Q: A methionine sits beside a proline on a helical stretch of nitrogen regulatory protein P-II, the target here. What does an 89-residue minibinder need in order to suit that surface?

The target sequence is: MEMHKAKRVEIIIEAPMERRLTEALVAAGVTGFTILPVLGGSGRSGVWSREGQVSRAGGMVAFICILKEERLDTLLKRAMPLVAHHIGVVSVTDCDVMRAERF

The starting binder is: SKNGKVTEKSVKRLLQKTINEVAGQEFTKDQLASLFMRVLRKYFGKAKIQMLITNHGFFVAVDGKVFALKLIKNGDKVRPVDVEYLPLN

Predicted structure:
């Protein structure tokens, strides 16, 4: 039973960008990702704030990618322009993954 | 906007100039991020500046225009050597 080193990339971006980010990741050769709805949140930039200024039109989605270290640069080069141009955030963490199944 | 203050060319020129000015010097990742933040704030003080620096890449965004800095690693230190603009698709 052995754990494998990997990188976990989490990308939270405004929901209208879901298709655009999916296309960017596929174009970068990243096909193993999970898309999660975001129920809400509190951010330092105040986008989620209800202080009378923000509509929550569209909401946010989260992408979770687990990939080998050597694939990270390619993913980030494709994702960062979308995240930086729109409301969003990227985080990268080290992780250990266990193989799910085999014969 | 075409005010010329924040453009692909103006930001890239500043980043490249900074790389040239520190040519040959090595930094921790924190020192490098601090250096570029200080330089960008000086010339684009009202711009939205975002940075992501990891073991595998250094990305800088200025008002949504994203640049990747090429780094050469030497142990725990890095040395910036080039910059690439990443256009929005």
């Amino acid at each position: 039973m052995e754990m494998h080193k990997a990188k976990r990339v989490e990308i939270i971006i405004e929901a209208p960008m879901e298709r655009r980010l999916t296309e960017a990741l596929v174009a970068a050769g990243v096909t193993g990702f999970t898309i999660l709805p975001v129920l809400g949140g509190s951010g330092r930039s105040g986008v989620w704030s209800r202080e009378g200024q923000v509509s929550r039109a569209g909401g946010m989605v989260a992408f979770i990618c687990i990939l080998k270290e050597e694939r990270l640069d390619t993913l980030l080069k494709r994702a960062m322009p979308l995240v930086a141009h729109h409301i969003g955030v990227v985080s990268v963490t080290d992780c250990d993954v266990m193989r799910a199944e085999r014969f | 906007s075409k005010n010329g203050k924040v453009t692909e060319k103006s930001v890239k020129r500043l980043l490249q100039k900074t790389i040239n000015e520190v040519a040959g010097q090595e930094f921790t990742k924190d020192q490098l991020a601090s250096l570029f933040m200080r330089v960008l704030r000086k010339y684009f003080g009202k711009a939205k500046i975002q940075m992501l620096i990891t073991n595998h890449g250094f990305f800088v965004a200025v008002d949504g225009k994203v640049f990747a800095l090429k780094l050469i690693k030497n142990g725990d230190k890095v040395r910036p050597v080039d910059v690439e603009y990443l256009p929005l698709n």

A: Swaps in the binder can tell us, with each variant built on the current lead and compared against it. Every structure and every verdict on binding comes from computation, not measurement.

Q: What happens with H56Y, F59M and A68L?

A: That variant ranks lower than the start. The swaps fall in a binder loop, the second strand and the third strand, respectively. Neither design can be placed reliably on the target, so there are no contacts to explain the difference.

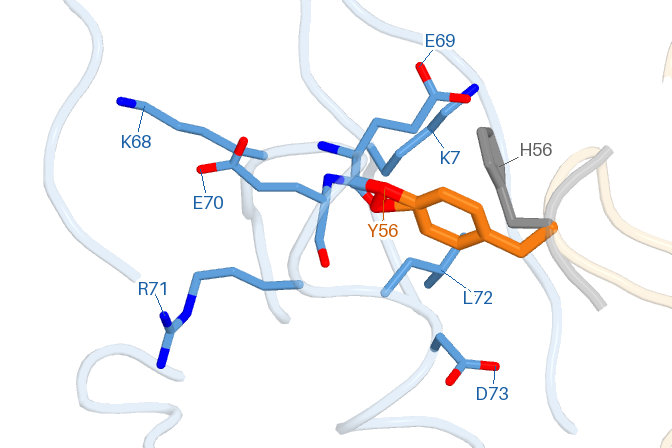
H56Y near target Lys7, Glu69, Leu72 and Asp73, with the old side chain gray, the new one orange and target residues blue. The close-ups each come from a single predicted structure, whose polar contacts are dashed; the text counts only contacts that most of the models share.

Q: And K46R with L88I?

A: Predicted affinity is lower. Both are conservative loop swaps, one keeping a positive charge and the other a hydrophobic side chain. The binder's placement stays uncertain, and the start remains the current lead.

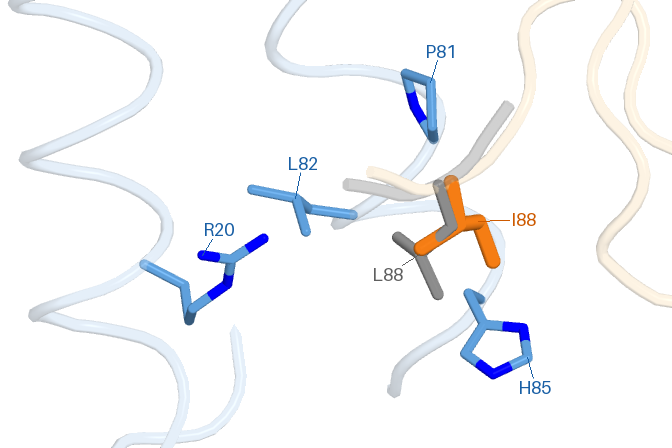
L88I beside target Arg20, Pro81, Leu82 and His85.

Q: What about H56K alone?

A: It scores above the start and becomes the current lead. Binder Lys56 makes no consistent contact with the target. A positive charge may suit a loop near the target's acidic Glu69, but that is only an inference.

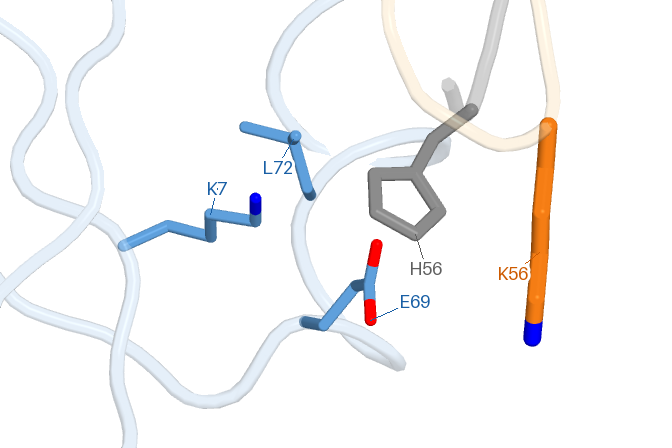
H56K with target Lys7, Glu69 and Leu72.

Q: What do G4L and A33Q do on top of that?

A: Predicted affinity is much higher, and both are carried forward. Neither binder position, one in an early loop and one in the second helix, holds a target contact before or after. Elsewhere, the binder engages target Asp73: Thr54 and the backbone of Gly57 hydrogen-bond to it, and Phe59 rests against it. The effect seems indirect, and neither swap can be credited alone.

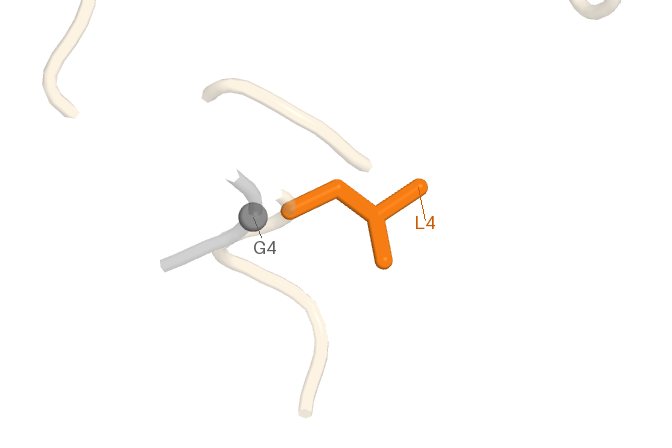
G4L, with no target residue near enough to be drawn.

Q: How do F59D, G64R and A68E fare?

A: They are predicted to destabilize the complex greatly. In the current lead, Phe59 lies against target Asp73, Leu76, Lys77 and Met80. On the binder's third strand, Gly64 grazes target Ala84 and His85, and Ala68 grazes target Lys77. The variant has no dependable placement. Trading an aromatic ring for a carboxylate beside hydrophobic residues and an aspartate is a plausible cause, though the other swaps may contribute.

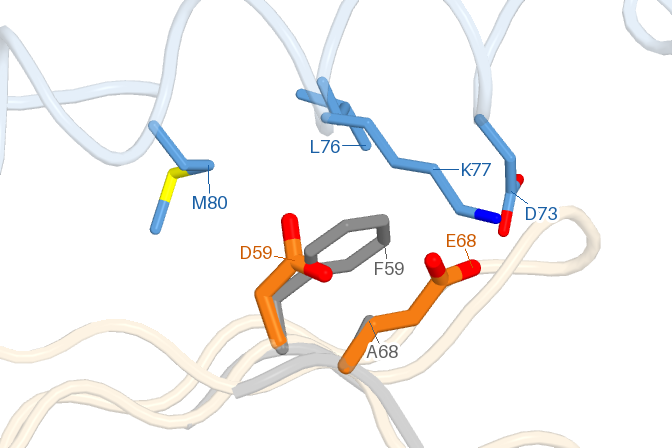
F59D and A68E laid onto the earlier design's pose, near target Asp73, Leu76, Lys77 and Met80.

Q: What about L52F with L86S?

A: This pair ranks far lower. Leu52, on the binder's first strand, normally meets target Val90 and Val92, while binder Leu86 leans on target Lys77 from a loop. With the swaps, the binding mode becomes uncertain. Phenylalanine may be too bulky for the valine patch, or serine too small and polar to cover the lysine's hydrocarbon stem.

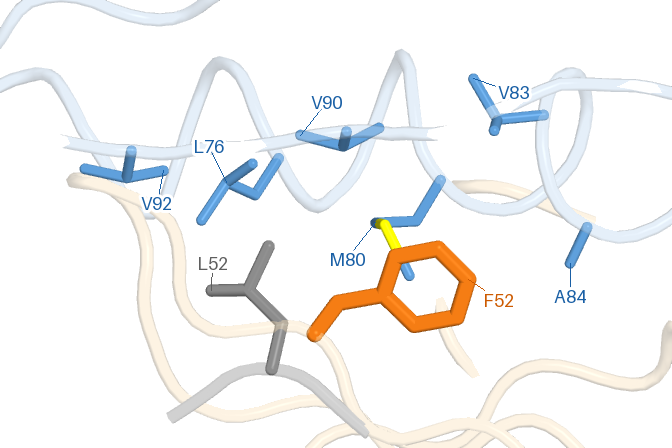
L52F laid onto the earlier design's pose, among target Leu76, Met80, Val90 and Val92.

Q: And S34E with L88P?

A: They are expected to reduce affinity sharply. Binder position 34, in the second helix, has no lasting contact either way. Binder Leu88 covers target Pro81, Leu82 and His85, whereas proline only brushes Pro81. Binder Asn89 gains a hydrogen bond to the backbone of target Arg78, but binder Gly57 and Phe59 let go of target Asp73. The lost packing probably contributes.

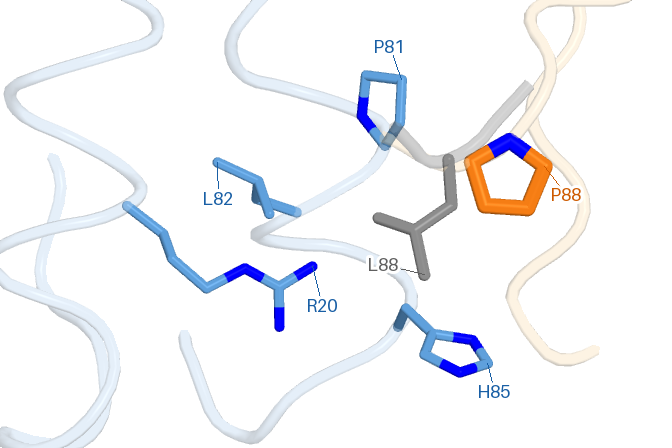
L88P beside target Arg20, Pro81, Leu82 and His85.

Q: What if Q16R comes with K56H, restoring the histidine?

A: The variant scores far below the current lead. Position 16, in the binder's first helix, makes no steady contact in either form. Binder Lys56 only skims target Asp73, while His56 packs against target Glu69 and hydrogen-bonds to it. Meanwhile binder Thr54, Gly57 and Phe59 all lose their contacts with Asp73, apparently a poor exchange.

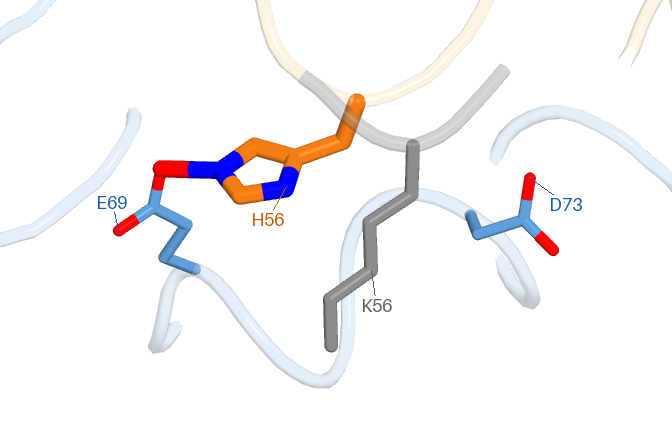
K56H with target Glu69 and Asp73.

Q: How about K5P, V39I and G57S?

A: Together they are predicted to stabilize the complex, and this variant becomes the current lead. Ser57, on the binder's second strand, keeps glycine's backbone hydrogen bond to target Asp73 and adds one from its hydroxyl, a good partner for a carboxylate. Binder Phe59 stops touching that aspartate. The loop swap at 5 and the helix swap at 39 involve no persistent contacts, so serine is the likeliest contributor, although it isn't tested alone.

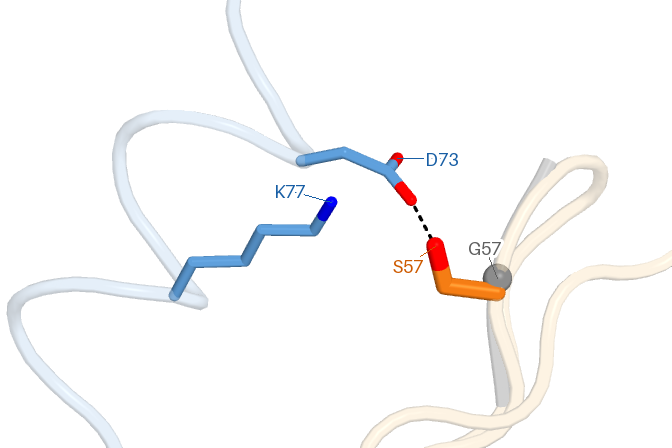
G57S beside target Asp73 and Lys77.

Q: What comes of K56A, S57T and F59H?

A: Predicted affinity is much lower. Binder Ala56 grazes target Asp73 as lysine does, and Thr57 bonds to it through the side chain but no longer the backbone. Binder His59 still meets target Leu76 and Met80 but misses Lys77. Also gone are binder Thr54's bond to Asp73 and binder Val66's packing on target Pro81. A branched threonine and a more polar ring may together unsettle the strand.

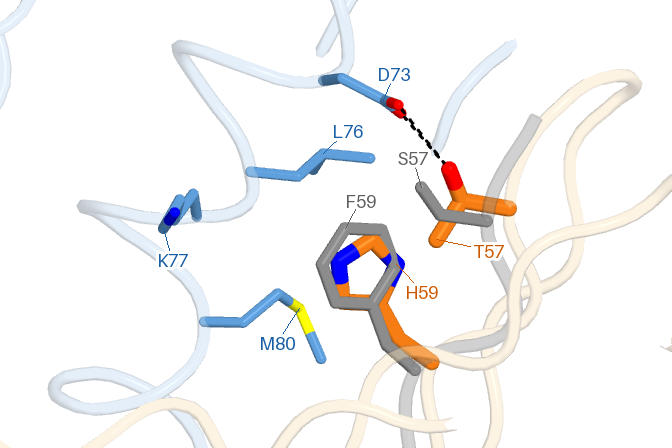
F59H and S57T with target Asp73, Leu76, Lys77 and Met80.

Q: And F59L with E84D?

A: That ranks lower. Binder Leu59 retains target Leu76 and Met80 but loses Lys77. Glu84, on the binder's fourth strand, forms a salt bridge with the same lysine, which aspartate, one carbon shorter, does not. Binder Ser57 loses its backbone bond to target Asp73, while binder Asn89 gains one to target Arg20. Preserving hydrophobicity and charge seems insufficient when reach is lost.

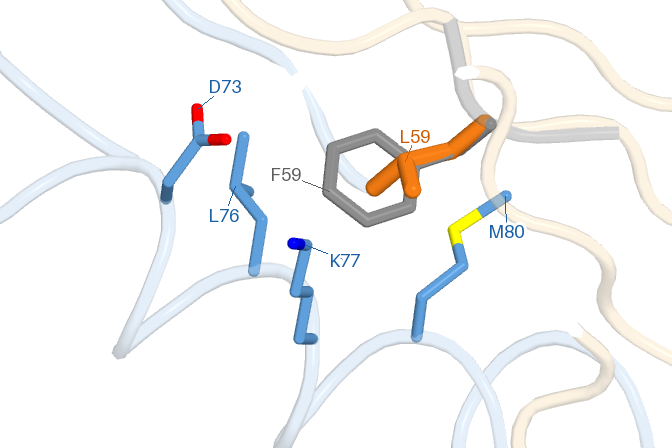
F59L facing target Asp73, Leu76, Lys77 and Met80.

Q: What do L52V, G64R and L88A give?

A: They are expected to reduce affinity. Binder Val52 keeps both target valines and adds Leu76 and Met80, and binder Arg64 settles against target His85. Binder Ala88, however, holds only His85, giving up target Pro81 and Leu82. Elsewhere, binder Asn55 and Phe59 gain packing on target Glu69 and Asp73, respectively, but the binder loses Ser57's backbone bond and Val66's contact with Pro81. Binder Arg41 also comes near target Arg44. That repulsion and the lost contacts may outweigh the additions.

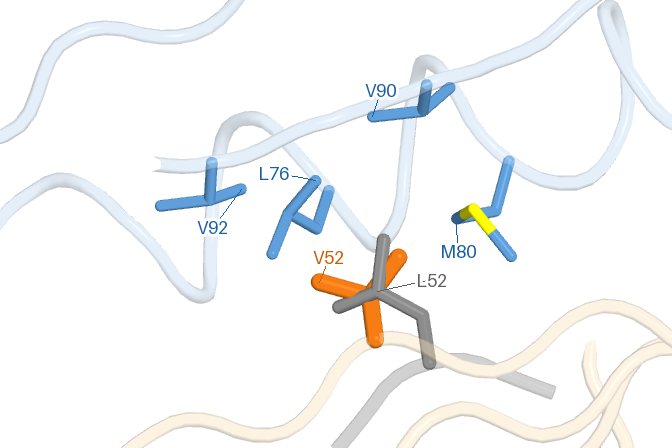
L52V among target Leu76, Met80, Val90 and Val92.

Q: What does T54R do by itself?

A: It is predicted to destabilize the complex severely. In its binder loop, Thr54 touches target Leu72 and hydrogen-bonds to Asp73. Arginine forms no salt bridge with that aspartate, lying instead along target Leu76 and Val92. Binder Asn55 loses its bond to target Glu69 and binder Ser57 its backbone bond to Asp73, though the backbone of binder Asn89 picks up target Arg20. This isolated swap suggests that a compact hydroxyl suits the spot better than a long, positive side chain.

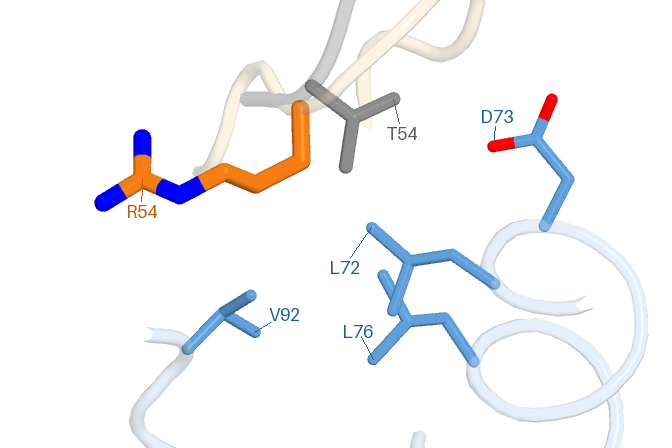
T54R with target Leu72, Asp73, Leu76 and Val92.

Q: And S57Y with G64I?

A: Predicted affinity is about the same, so the current lead stays. Binder Tyr57 gives up serine's hydrogen bonds to target Asp73, but packs against Asp73 and Lys77 and hydrogen-bonds to the lysine. Binder Ile64 rests on target His85, which glycine only brushes. The new contacts may roughly repay the old.

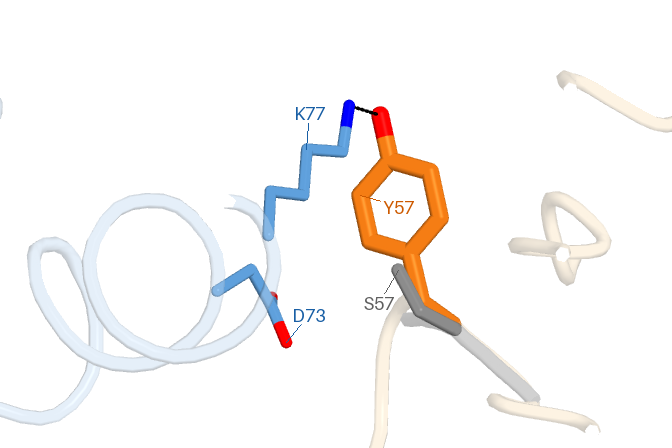
S57Y beside target Asp73 and Lys77.

Q: How does Q50M compare?

A: It ranks about level and isn't kept. Gln50, on the binder's first strand, lightly touches target Ala84 and Gly88. Methionine sits more fully against Ala84, but that small hydrophobic contact appears to add little.

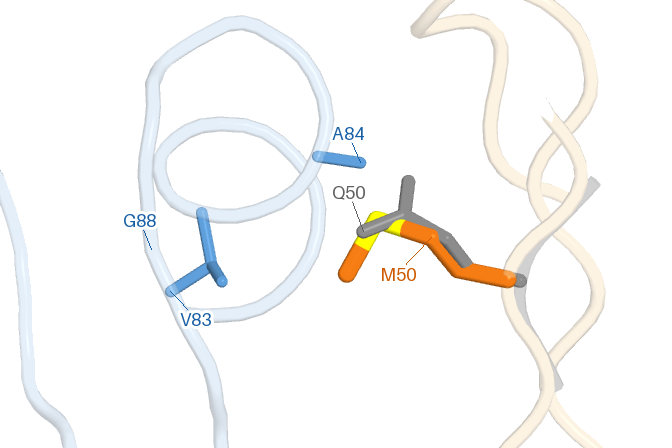
Q50M near target Val83, Ala84 and Gly88.

Q: What about N55K, S57F and L86K?

A: The variant scores far below the current lead. Binder Lys55 touches target Glu69 without asparagine's hydrogen bond. Binder Phe57 lies against target Asp73 and Lys77 as tyrosine does, but has no hydroxyl to replace serine's bonds. Binder Lys86 loses leucine's contact with target Lys77, perhaps through charge repulsion, and binder Phe59 slips off target Met80. Any of these could contribute.

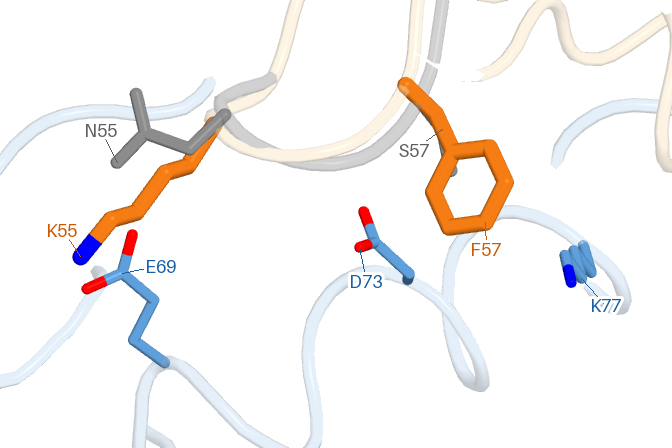
S57F and N55K with target Glu69, Asp73 and Lys77.

Q: And Q50F, V66A and L86V?

A: They are expected to reduce affinity greatly. Binder Phe50 meets target Ala84, much like methionine. Val66, on the binder's third strand, spans target Met80 and Pro81, whereas alanine reaches only the proline. Binder Val86 keeps target Lys77 and adds Pro81, and binder Phe59 and Asn89 gain contacts with target Asp73 and Arg20, respectively. Uncovering the methionine may be costly, but the contacts don't readily explain so large a drop.

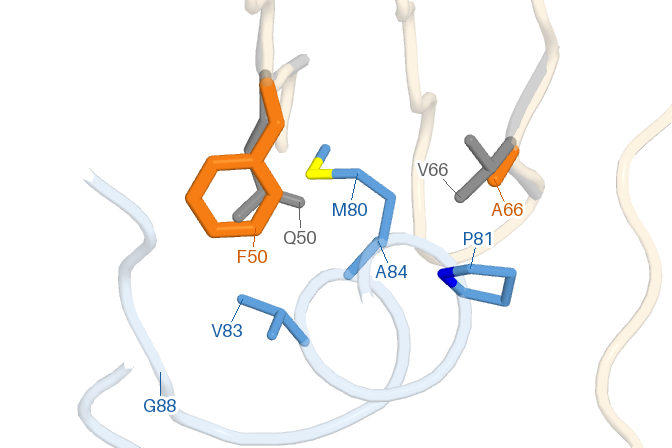
Q50F and V66A near target Met80, Pro81, Ala84 and Gly88.

Q: What happens with T54F and L88W?

A: The pair ranks far lower. Binder Phe54 packs against target Lys7, Leu72 and Val92 but cannot make threonine's bond to Asp73. As with arginine there, binder Asn55's hydrogen bond and Ser57's backbone bond disappear, suggesting that bulk displaces the loop. Binder Trp88 keeps target Pro81 and His85 and adds a backbone bond to target Arg20, but loses target Leu82.

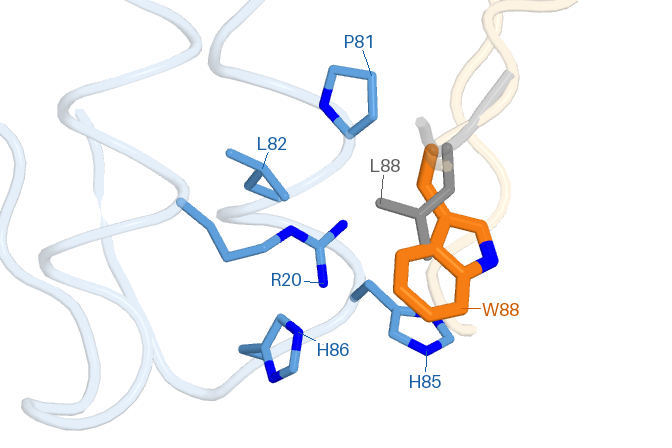
L88W beside target Arg20, Pro81, Leu82, His85 and His86.

Q: Which design stands best overall?

A: The one carrying G4L, K5P, A33Q, V39I, H56K and G57S. It ranks far higher than the start, and its interface is predicted with confidence.

Its sequence is: SKNLPVTEKSVKRLLQKTINEVAGQEFTKDQLQSLFMRILRKYFGKAKIQMLITNKSFFVAVDGKVFALKLIKNGDKVRPVDVEYLPLN

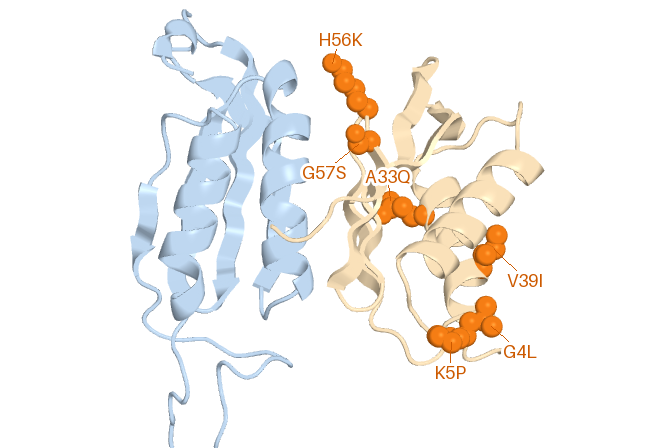
The whole final complex, with the target pale blue, the binder pale orange and side chains that differ from the start as orange spheres.

Q: So what does this target want from a binder?

A: The predictions favor compact hydrogen-bonding residues facing its acidic patch: binder Thr54 and Ser57 on target Asp73, and binder Asn55 on target Glu69. Lysine is preferred to histidine at binder position 56, and tyrosine appears tolerable at 57, at least alongside Ile64.

They also favor hydrophobic cover next to that patch. Binder Leu52 meets target Val90 and Val92; binder Phe59 spans target Leu76, Lys77 and Met80; binder Val66 covers target Met80 and Pro81; and binder Leu88 lies over target Pro81, Leu82 and His85. Target Lys77 takes both a salt bridge from binder Glu84 and packing from binder Leu86. Swaps outside the interface, like G4L with A33Q, can matter too.

On the binder, the predictions argue against bulk at 54, an aromatic ring at 52, polar residues at 59 or 86, and shorter side chains at 59, 66, 84 or 88, though most of that evidence comes from combined swaps. They seldom reward a new contact that comes at the cost of the hydrogen bonds to target Asp73.